# Mutating a minibinder against a Rhizobium MalT-like TPR protein

The target was a MalT-like TPR region domain-containing protein from Rhizobium sp. Root1220, possibly a single domain of it.

Target sequence: MLEDLKSIGQVTEALDVVERTVRNIELKGDVLYMPELLRVNGDLLLTNSAHHEEAEERFLQSIDMSRVQGALGWQIRAANDLAELMVANRRFDDARNLLQPLFNQFAEGAETAELKRARLLLTS

Starting minibinder: MSLVEKLVEVLRKIQETASEIVAEKDSEKLKKLVEKLKEEADEFVDLVEQLSPEEKEYFQRNKKGE

The structures and binding effects described here, however plausible, were computed and not measured.

1. The first design combined p.Leu37Lys, p.Asp42Asn, p.Lys64Leu and p.Glu66Phe. In binder helix 2, Leu37 lay against target Ala14 and Val17, and Asp42 formed a salt bridge with target Arg20. In the binder's tail, Lys64 had no lasting partner and Glu66 grazed target Gly70. The design greatly underperformed the starting sequence in silico, and its position on the target became uncertain. Burying a charge or losing the salt bridge could have been responsible, but the mutations were not separated.

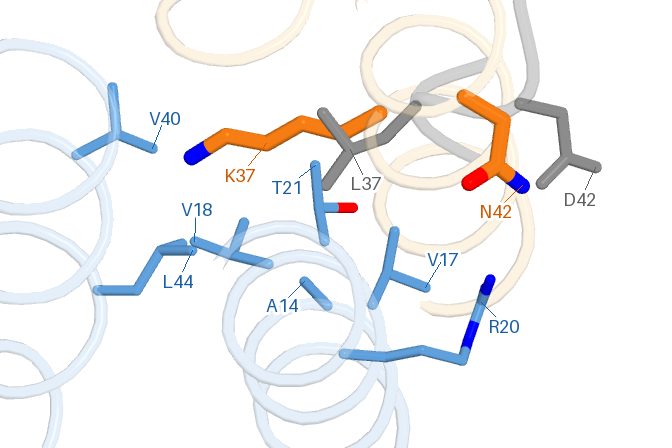
Mutations p.Leu37Lys and p.Asp42Asn are overlaid on the earlier pose near target Ala14, Val17 and Arg20, with old side chains gray, new ones orange and target residues blue. Throughout, dashed lines are the polar contacts of just the one model drawn; the discussion ignores those that don't recur across predictions.

2. Next came p.Ala18Tyr, p.Asp26Arg, p.Ser27Gln and p.Gln60Met. Binder Ala18, in helix 1, touched target Val40. Binder Asp26 sat near the like-charged target Glu3, while binder Ser27 hydrogen-bonded to that glutamate and touched target Lys6. Binder Gln60 skimmed target Gly29 and Leu32. Computed binding went down sharply, with no reliable placement. Any benefit from reversing the charge at 26 may have been outweighed by crowding at 18 or disturbed hydrogen bonds at 27.

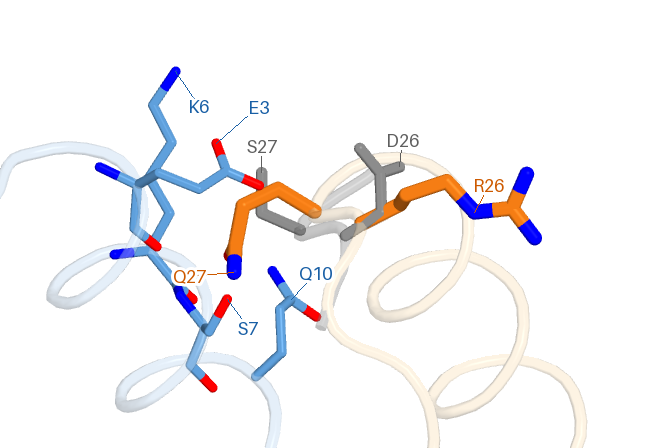
Mutations p.Ser27Gln and p.Asp26Arg are overlaid on the earlier pose near target Glu3 and Lys6.

3. This design carried p.Ala18Val, p.Val34Ile, p.Leu37Met and p.Lys38Leu. The binder's original residues all faced target helices: Ala18 met Val40, Val34 met Gln10, Glu13 and Ala14, and Leu37 met Ala14 and Val17. Binder Lys38 lay along target Val17 and paired with target Glu13. Predicted binding was much weaker, and the complex was poorly defined. Several modest changes in shape, together with a lost charge, may have spoiled a close fit.

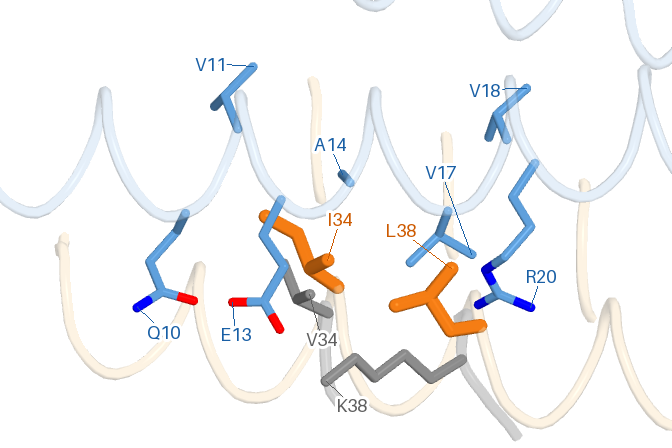
Mutations p.Lys38Leu and p.Val34Ile are overlaid on the earlier pose near target Gln10, Glu13, Ala14 and Val17.

4. Alone, p.Lys38Phe replaced the binder lysine that covered target Val17 and formed the salt bridge with target Glu13. It was predicted to diminish binding severely, and no dependable arrangement emerged. Lysine offers both a nonpolar stem and a charged tip, whereas phenylalanine, like the leucine tried before, offers only nonpolar surface. The charge probably mattered here.

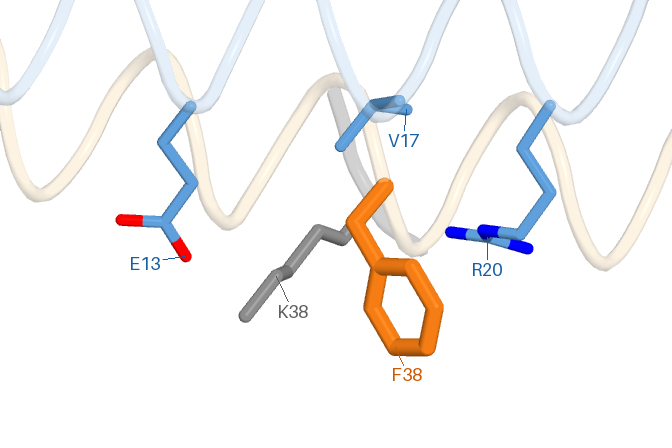
Mutation p.Lys38Phe is overlaid on the earlier pose near target Glu13, Val17 and Arg20.

5. The mutation p.Ala18Leu enlarged the small binder side chain facing target Val40. Computed binding fell steeply, and the binder could not be placed with assurance. A shortage of room between the helices would explain this, and would fit the earlier designs containing tyrosine or valine at 18.

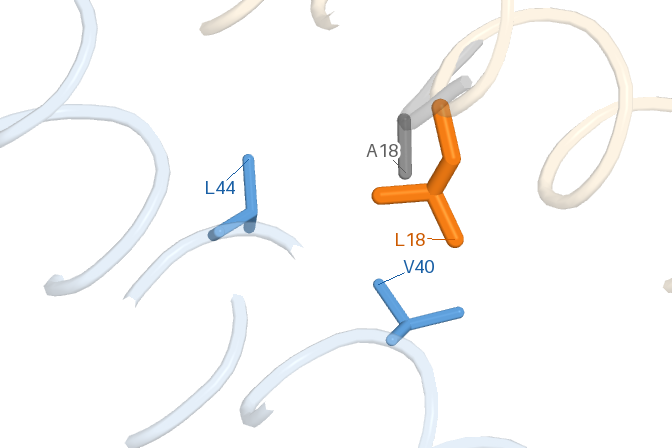
Mutation p.Ala18Leu is overlaid on the earlier pose near target Val40 and Leu44.

6. Farther along binder helix 2, p.Val45Tyr changed a residue resting against target Asn24. This design underperformed by a wide margin in silico, leaving its contacts uncertain. The long aromatic side chain may not have fitted where the compact valine did.

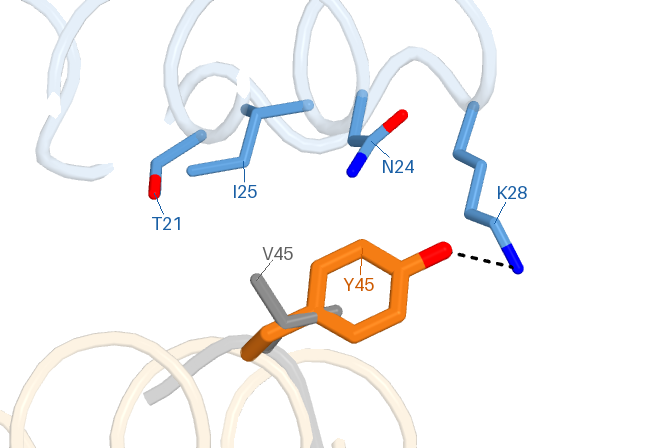
Mutation p.Val45Tyr is shown with target Thr21, Asn24, Ile25 and Lys28.

7. Near the start of the same helix, p.Leu30Thr replaced a leucine lying across target Ser7 and Gln10. Predicted binding was far weaker, without a settled binding mode. Threonine is shorter, more polar and less suited to helices, so it may have cost both surface coverage and helix stability.

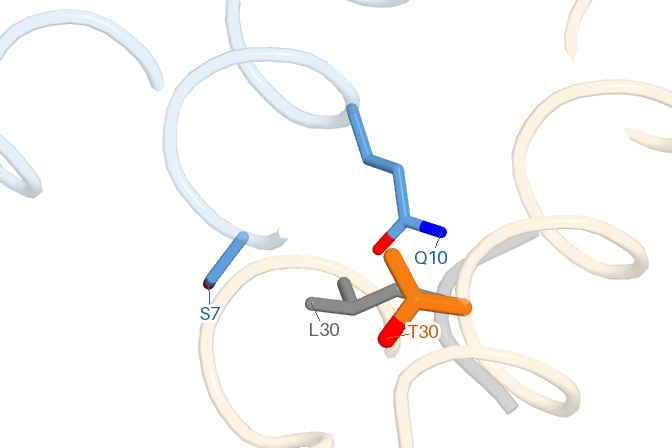
Mutation p.Leu30Thr is shown with target Ser7 and Gln10.

8. The next design joined p.Leu11His, p.Val34Gln, p.Phe44Trp and p.Val45Trp. Binder Leu11 nestled among target Tyr33, Glu36, Leu37 and Trp74. Binder Val34 touched target Gln10, Glu13 and Ala14, binder Phe44 met target Ile25 and Tyr33, and binder Val45 met target Asn24. The set was predicted to diminish binding greatly and gave no trustworthy complex. It made two nonpolar positions polar and placed bulky rings side by side, either of which could have done harm.

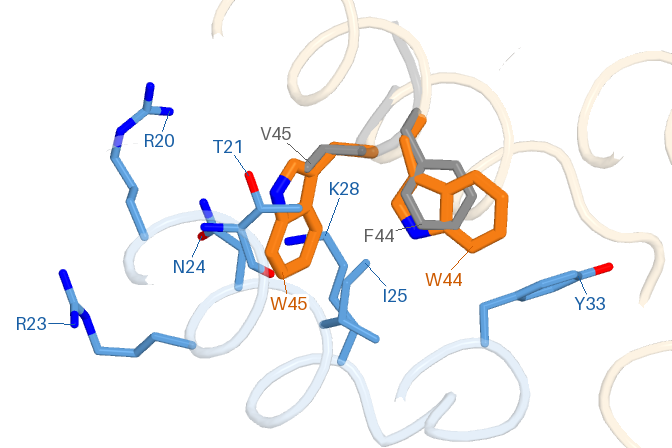
Mutations p.Val45Trp and p.Phe44Trp are overlaid on the earlier pose near target Asn24, Ile25 and Tyr33.

9. Mutations p.Ser27Asp, p.Leu37Phe, p.Leu51Tyr and p.Glu66Lys were made together. Binder Ser27 had hydrogen-bonded to target Glu3, and binder Leu37 had covered target Ala14 and Val17. The binder's loop residues Leu51 and Glu66 had only brushed target Asp30 and Gly70, respectively. Computed binding went down, and the placement was unreliable. Repulsion between the new aspartate and target Glu3, or crowding by the phenylalanine, were possible causes.

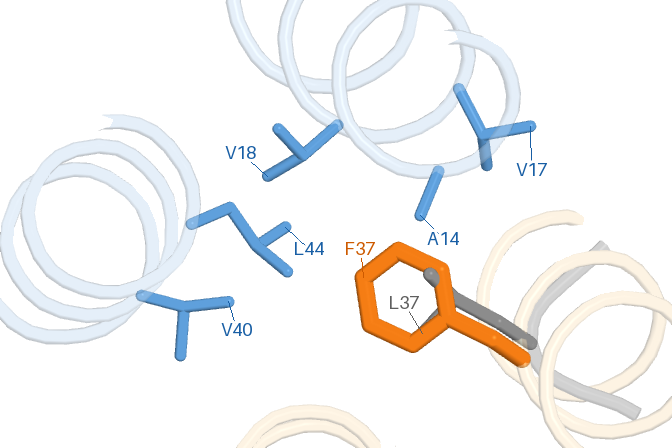
Mutation p.Leu37Phe is shown with target Ala14, Val17 and Val18.

10. In the binder's tail, p.Lys64Met replaced a lysine with no consistent target contact. The design outperformed the starting sequence in silico and became the working design. Met64 only grazed target Ala71. Elsewhere, binder Lys56 gained a salt bridge with target Asp30, while binder Ala18 and Val22 loosened their contacts with target Val40 and Asp43, respectively. An uncharged side chain may have suited this patch, although so faint a contact did not explain the gain.

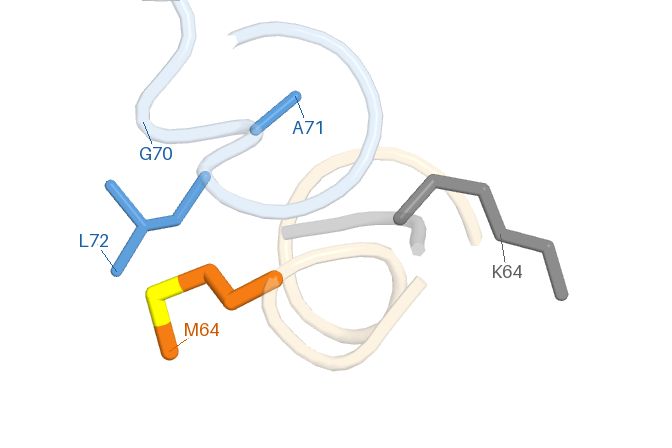
Mutation p.Lys64Met is shown near target Gly70, Ala71 and Leu72, with the old binder overlaid on the new pose.

11. The mutation p.Ala18Gly removed a binder methyl group that now only skimmed target Val40 and Leu44. Predicted binding was much weaker than for the working design. Gly18 kept the same faint contacts, and binder Val22 regained target Asp43, so the contacts did not account for the loss. Glycine may have destabilized helix 1. Together with the larger substitutions, this suggested a position needing a small residue that also favors a helix.

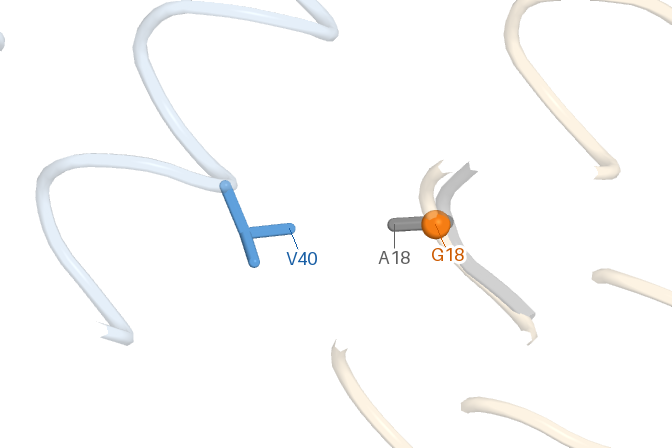
Mutation p.Ala18Gly is shown with target Val40.

12. With p.Val45Ser, a small polar residue replaced a binder valine lightly touching target Thr21, Asn24, Ile25 and Lys28. Computed binding dropped heavily, and the binder lost its well-defined position. Since tyrosine had also fared poorly, the site appeared to prefer a compact nonpolar group, despite the lightness of its contacts.

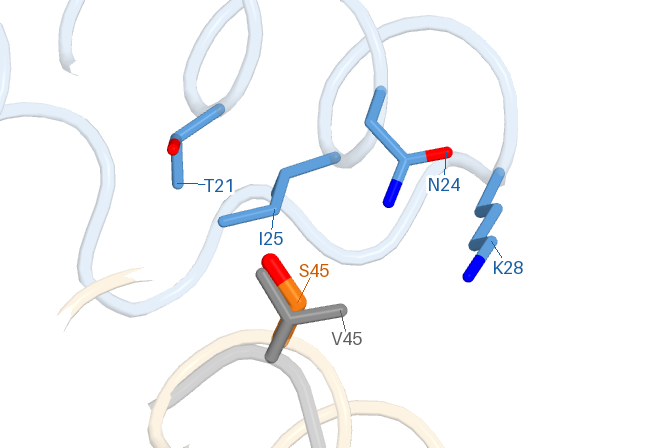
Mutation p.Val45Ser is shown with target Thr21, Asn24, Ile25 and Lys28.

13. This design combined p.Ser27Ile, p.Leu30Ala, p.Val34Tyr and p.Phe59Leu. In binder helix 2, Ser27 hydrogen-bonded to target Glu3, Leu30 covered target Ser7 and Gln10, and Val34 met target Gln10 and Glu13. Phe59, in binder helix 3, lay against target Tyr33. The design badly underperformed the working design in silico, with no credible docking. Shortening residue 30 echoed the threonine result, but the lost hydroxyl, the bulk at 34 or the missing ring at 59 could also have contributed.

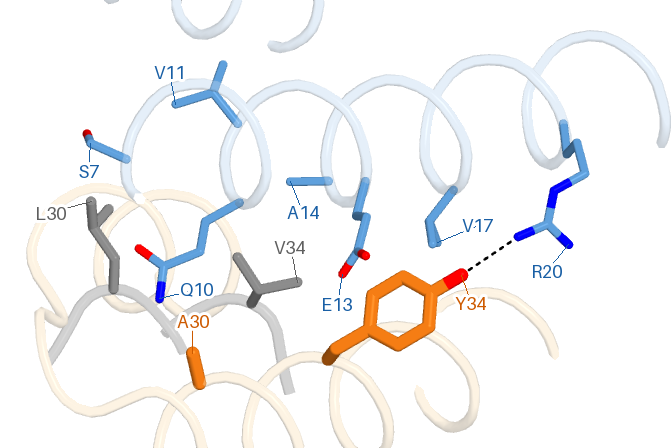
Mutations p.Val34Tyr and p.Leu30Ala are shown with target Ser7, Gln10, Glu13 and Ala14.

14. Next were p.Leu7His and p.Gln15Arg in binder helix 1, with p.Gln60Lys and p.Lys63Tyr in helix 3. Leu7 touched target Tyr33, Gln15 hydrogen-bonded to target Arg77, Gln60 touched target Leu32, and Lys63 had no regular partner. The combination was predicted to boost binding and became the working design, retaining Met64. His7 and Lys60 kept their predecessors' contacts, and Tyr63 remained unengaged. Arg15 formed a salt bridge with target Glu36 and lay against target Arg77, though close to the positive charges of that residue and target Arg39. Binder Val22, Val34 and Met64 gained contacts with target Asp43, Ala14 and Gln69, respectively, while binder Leu11 slipped from target Leu37. The salt bridge was a plausible contributor, but no single mutation could be credited.

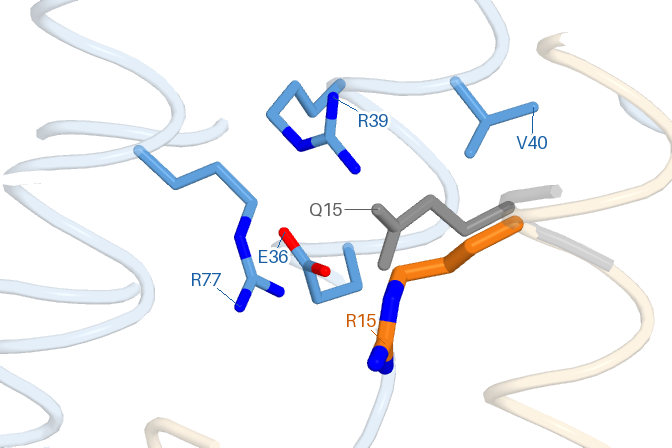
Mutation p.Gln15Arg is shown with target Glu36, Arg39 and Arg77.

15. The mutation p.Leu11Phe altered a helix 1 residue that by now only brushed target Glu36 and Trp74. Predicted binding was far stronger, and this became the working design. Phe11 sat firmly against target Tyr33, Glu36, Leu37 and Trp74, although binder Met64 lost contact with target Leu32. A large nonpolar ring probably filled this partly aromatic hollow better than leucine, without the polarity of the histidine in design 8.

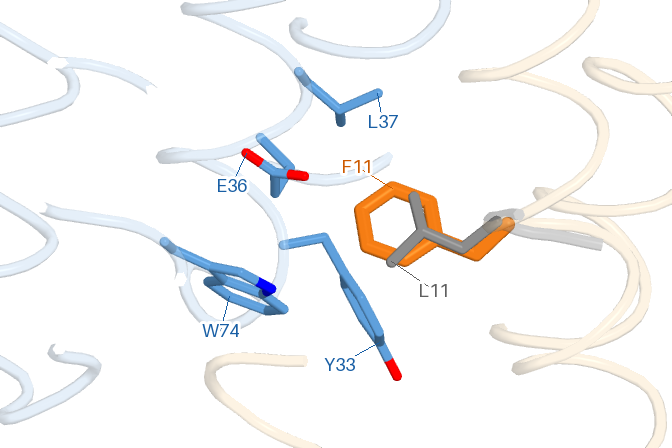
Mutation p.Leu11Phe is shown with target Tyr33, Glu36, Leu37 and Trp74.

16. In the tail, p.Met64Leu exchanged a binder residue resting on target Gln69 and Trp74. Computed binding was essentially unchanged, and the working design kept methionine. Leu64 preserved both contacts and added target Ala71. Either nonpolar side chain seemed adequate, suggesting that this leucine had not caused the loss in design 1.

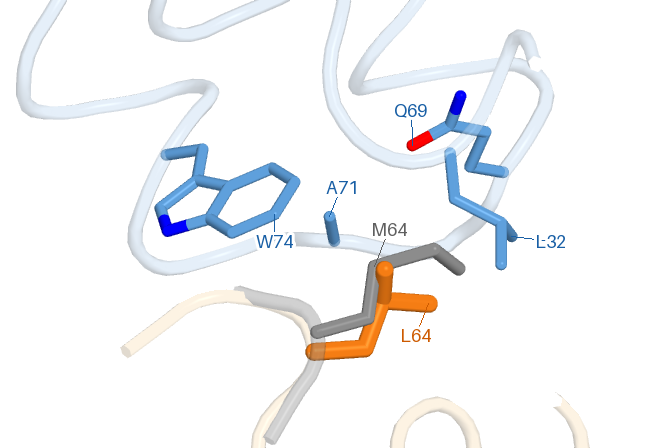
Mutation p.Met64Leu is shown with target Gln69, Ala71 and Trp74.

The best overall was design 15, carrying p.Leu7His, p.Leu11Phe, p.Gln15Arg, p.Gln60Lys, p.Lys63Tyr and p.Lys64Met. It far outperformed the starting sequence in silico, and its interface was modelled with confidence.

Final minibinder: MSLVEKHVEVFRKIRETASEIVAEKDSEKLKKLVEKLKEEADEFVDLVEQLSPEEKEYFKRNYMGE

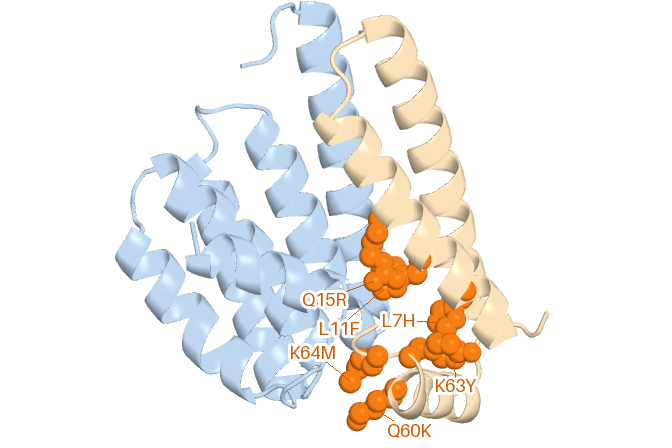
The final complex is shown with the target pale blue, the binder pale orange and the side chains that differ from the start as orange spheres.

Against this target, the predictions favored phenylalanine at binder position 11, among target Tyr33, Leu37 and Trp74, and methionine or leucine at 64. They favored keeping alanine at 18, leucine at 30, lysine at 38 and valine at 45. Lys38 touched target Val17 in the final model but no longer paired with Glu13, so the role of its charge remained uncertain. His7, hydrogen-bonded to target Tyr33, and Arg15, paired with target Glu36, were supported only as part of a group. Binder Val34, Leu37, Phe44 and Phe59 supplied further nonpolar contact but were never mutated alone, while binder Glu49 and Lys56 formed salt bridges with target Lys28 and Asp30, respectively. The predictions disfavored enlarging or shrinking residues 18 and 45, shortening residue 30, and placing a purely nonpolar side chain at 38.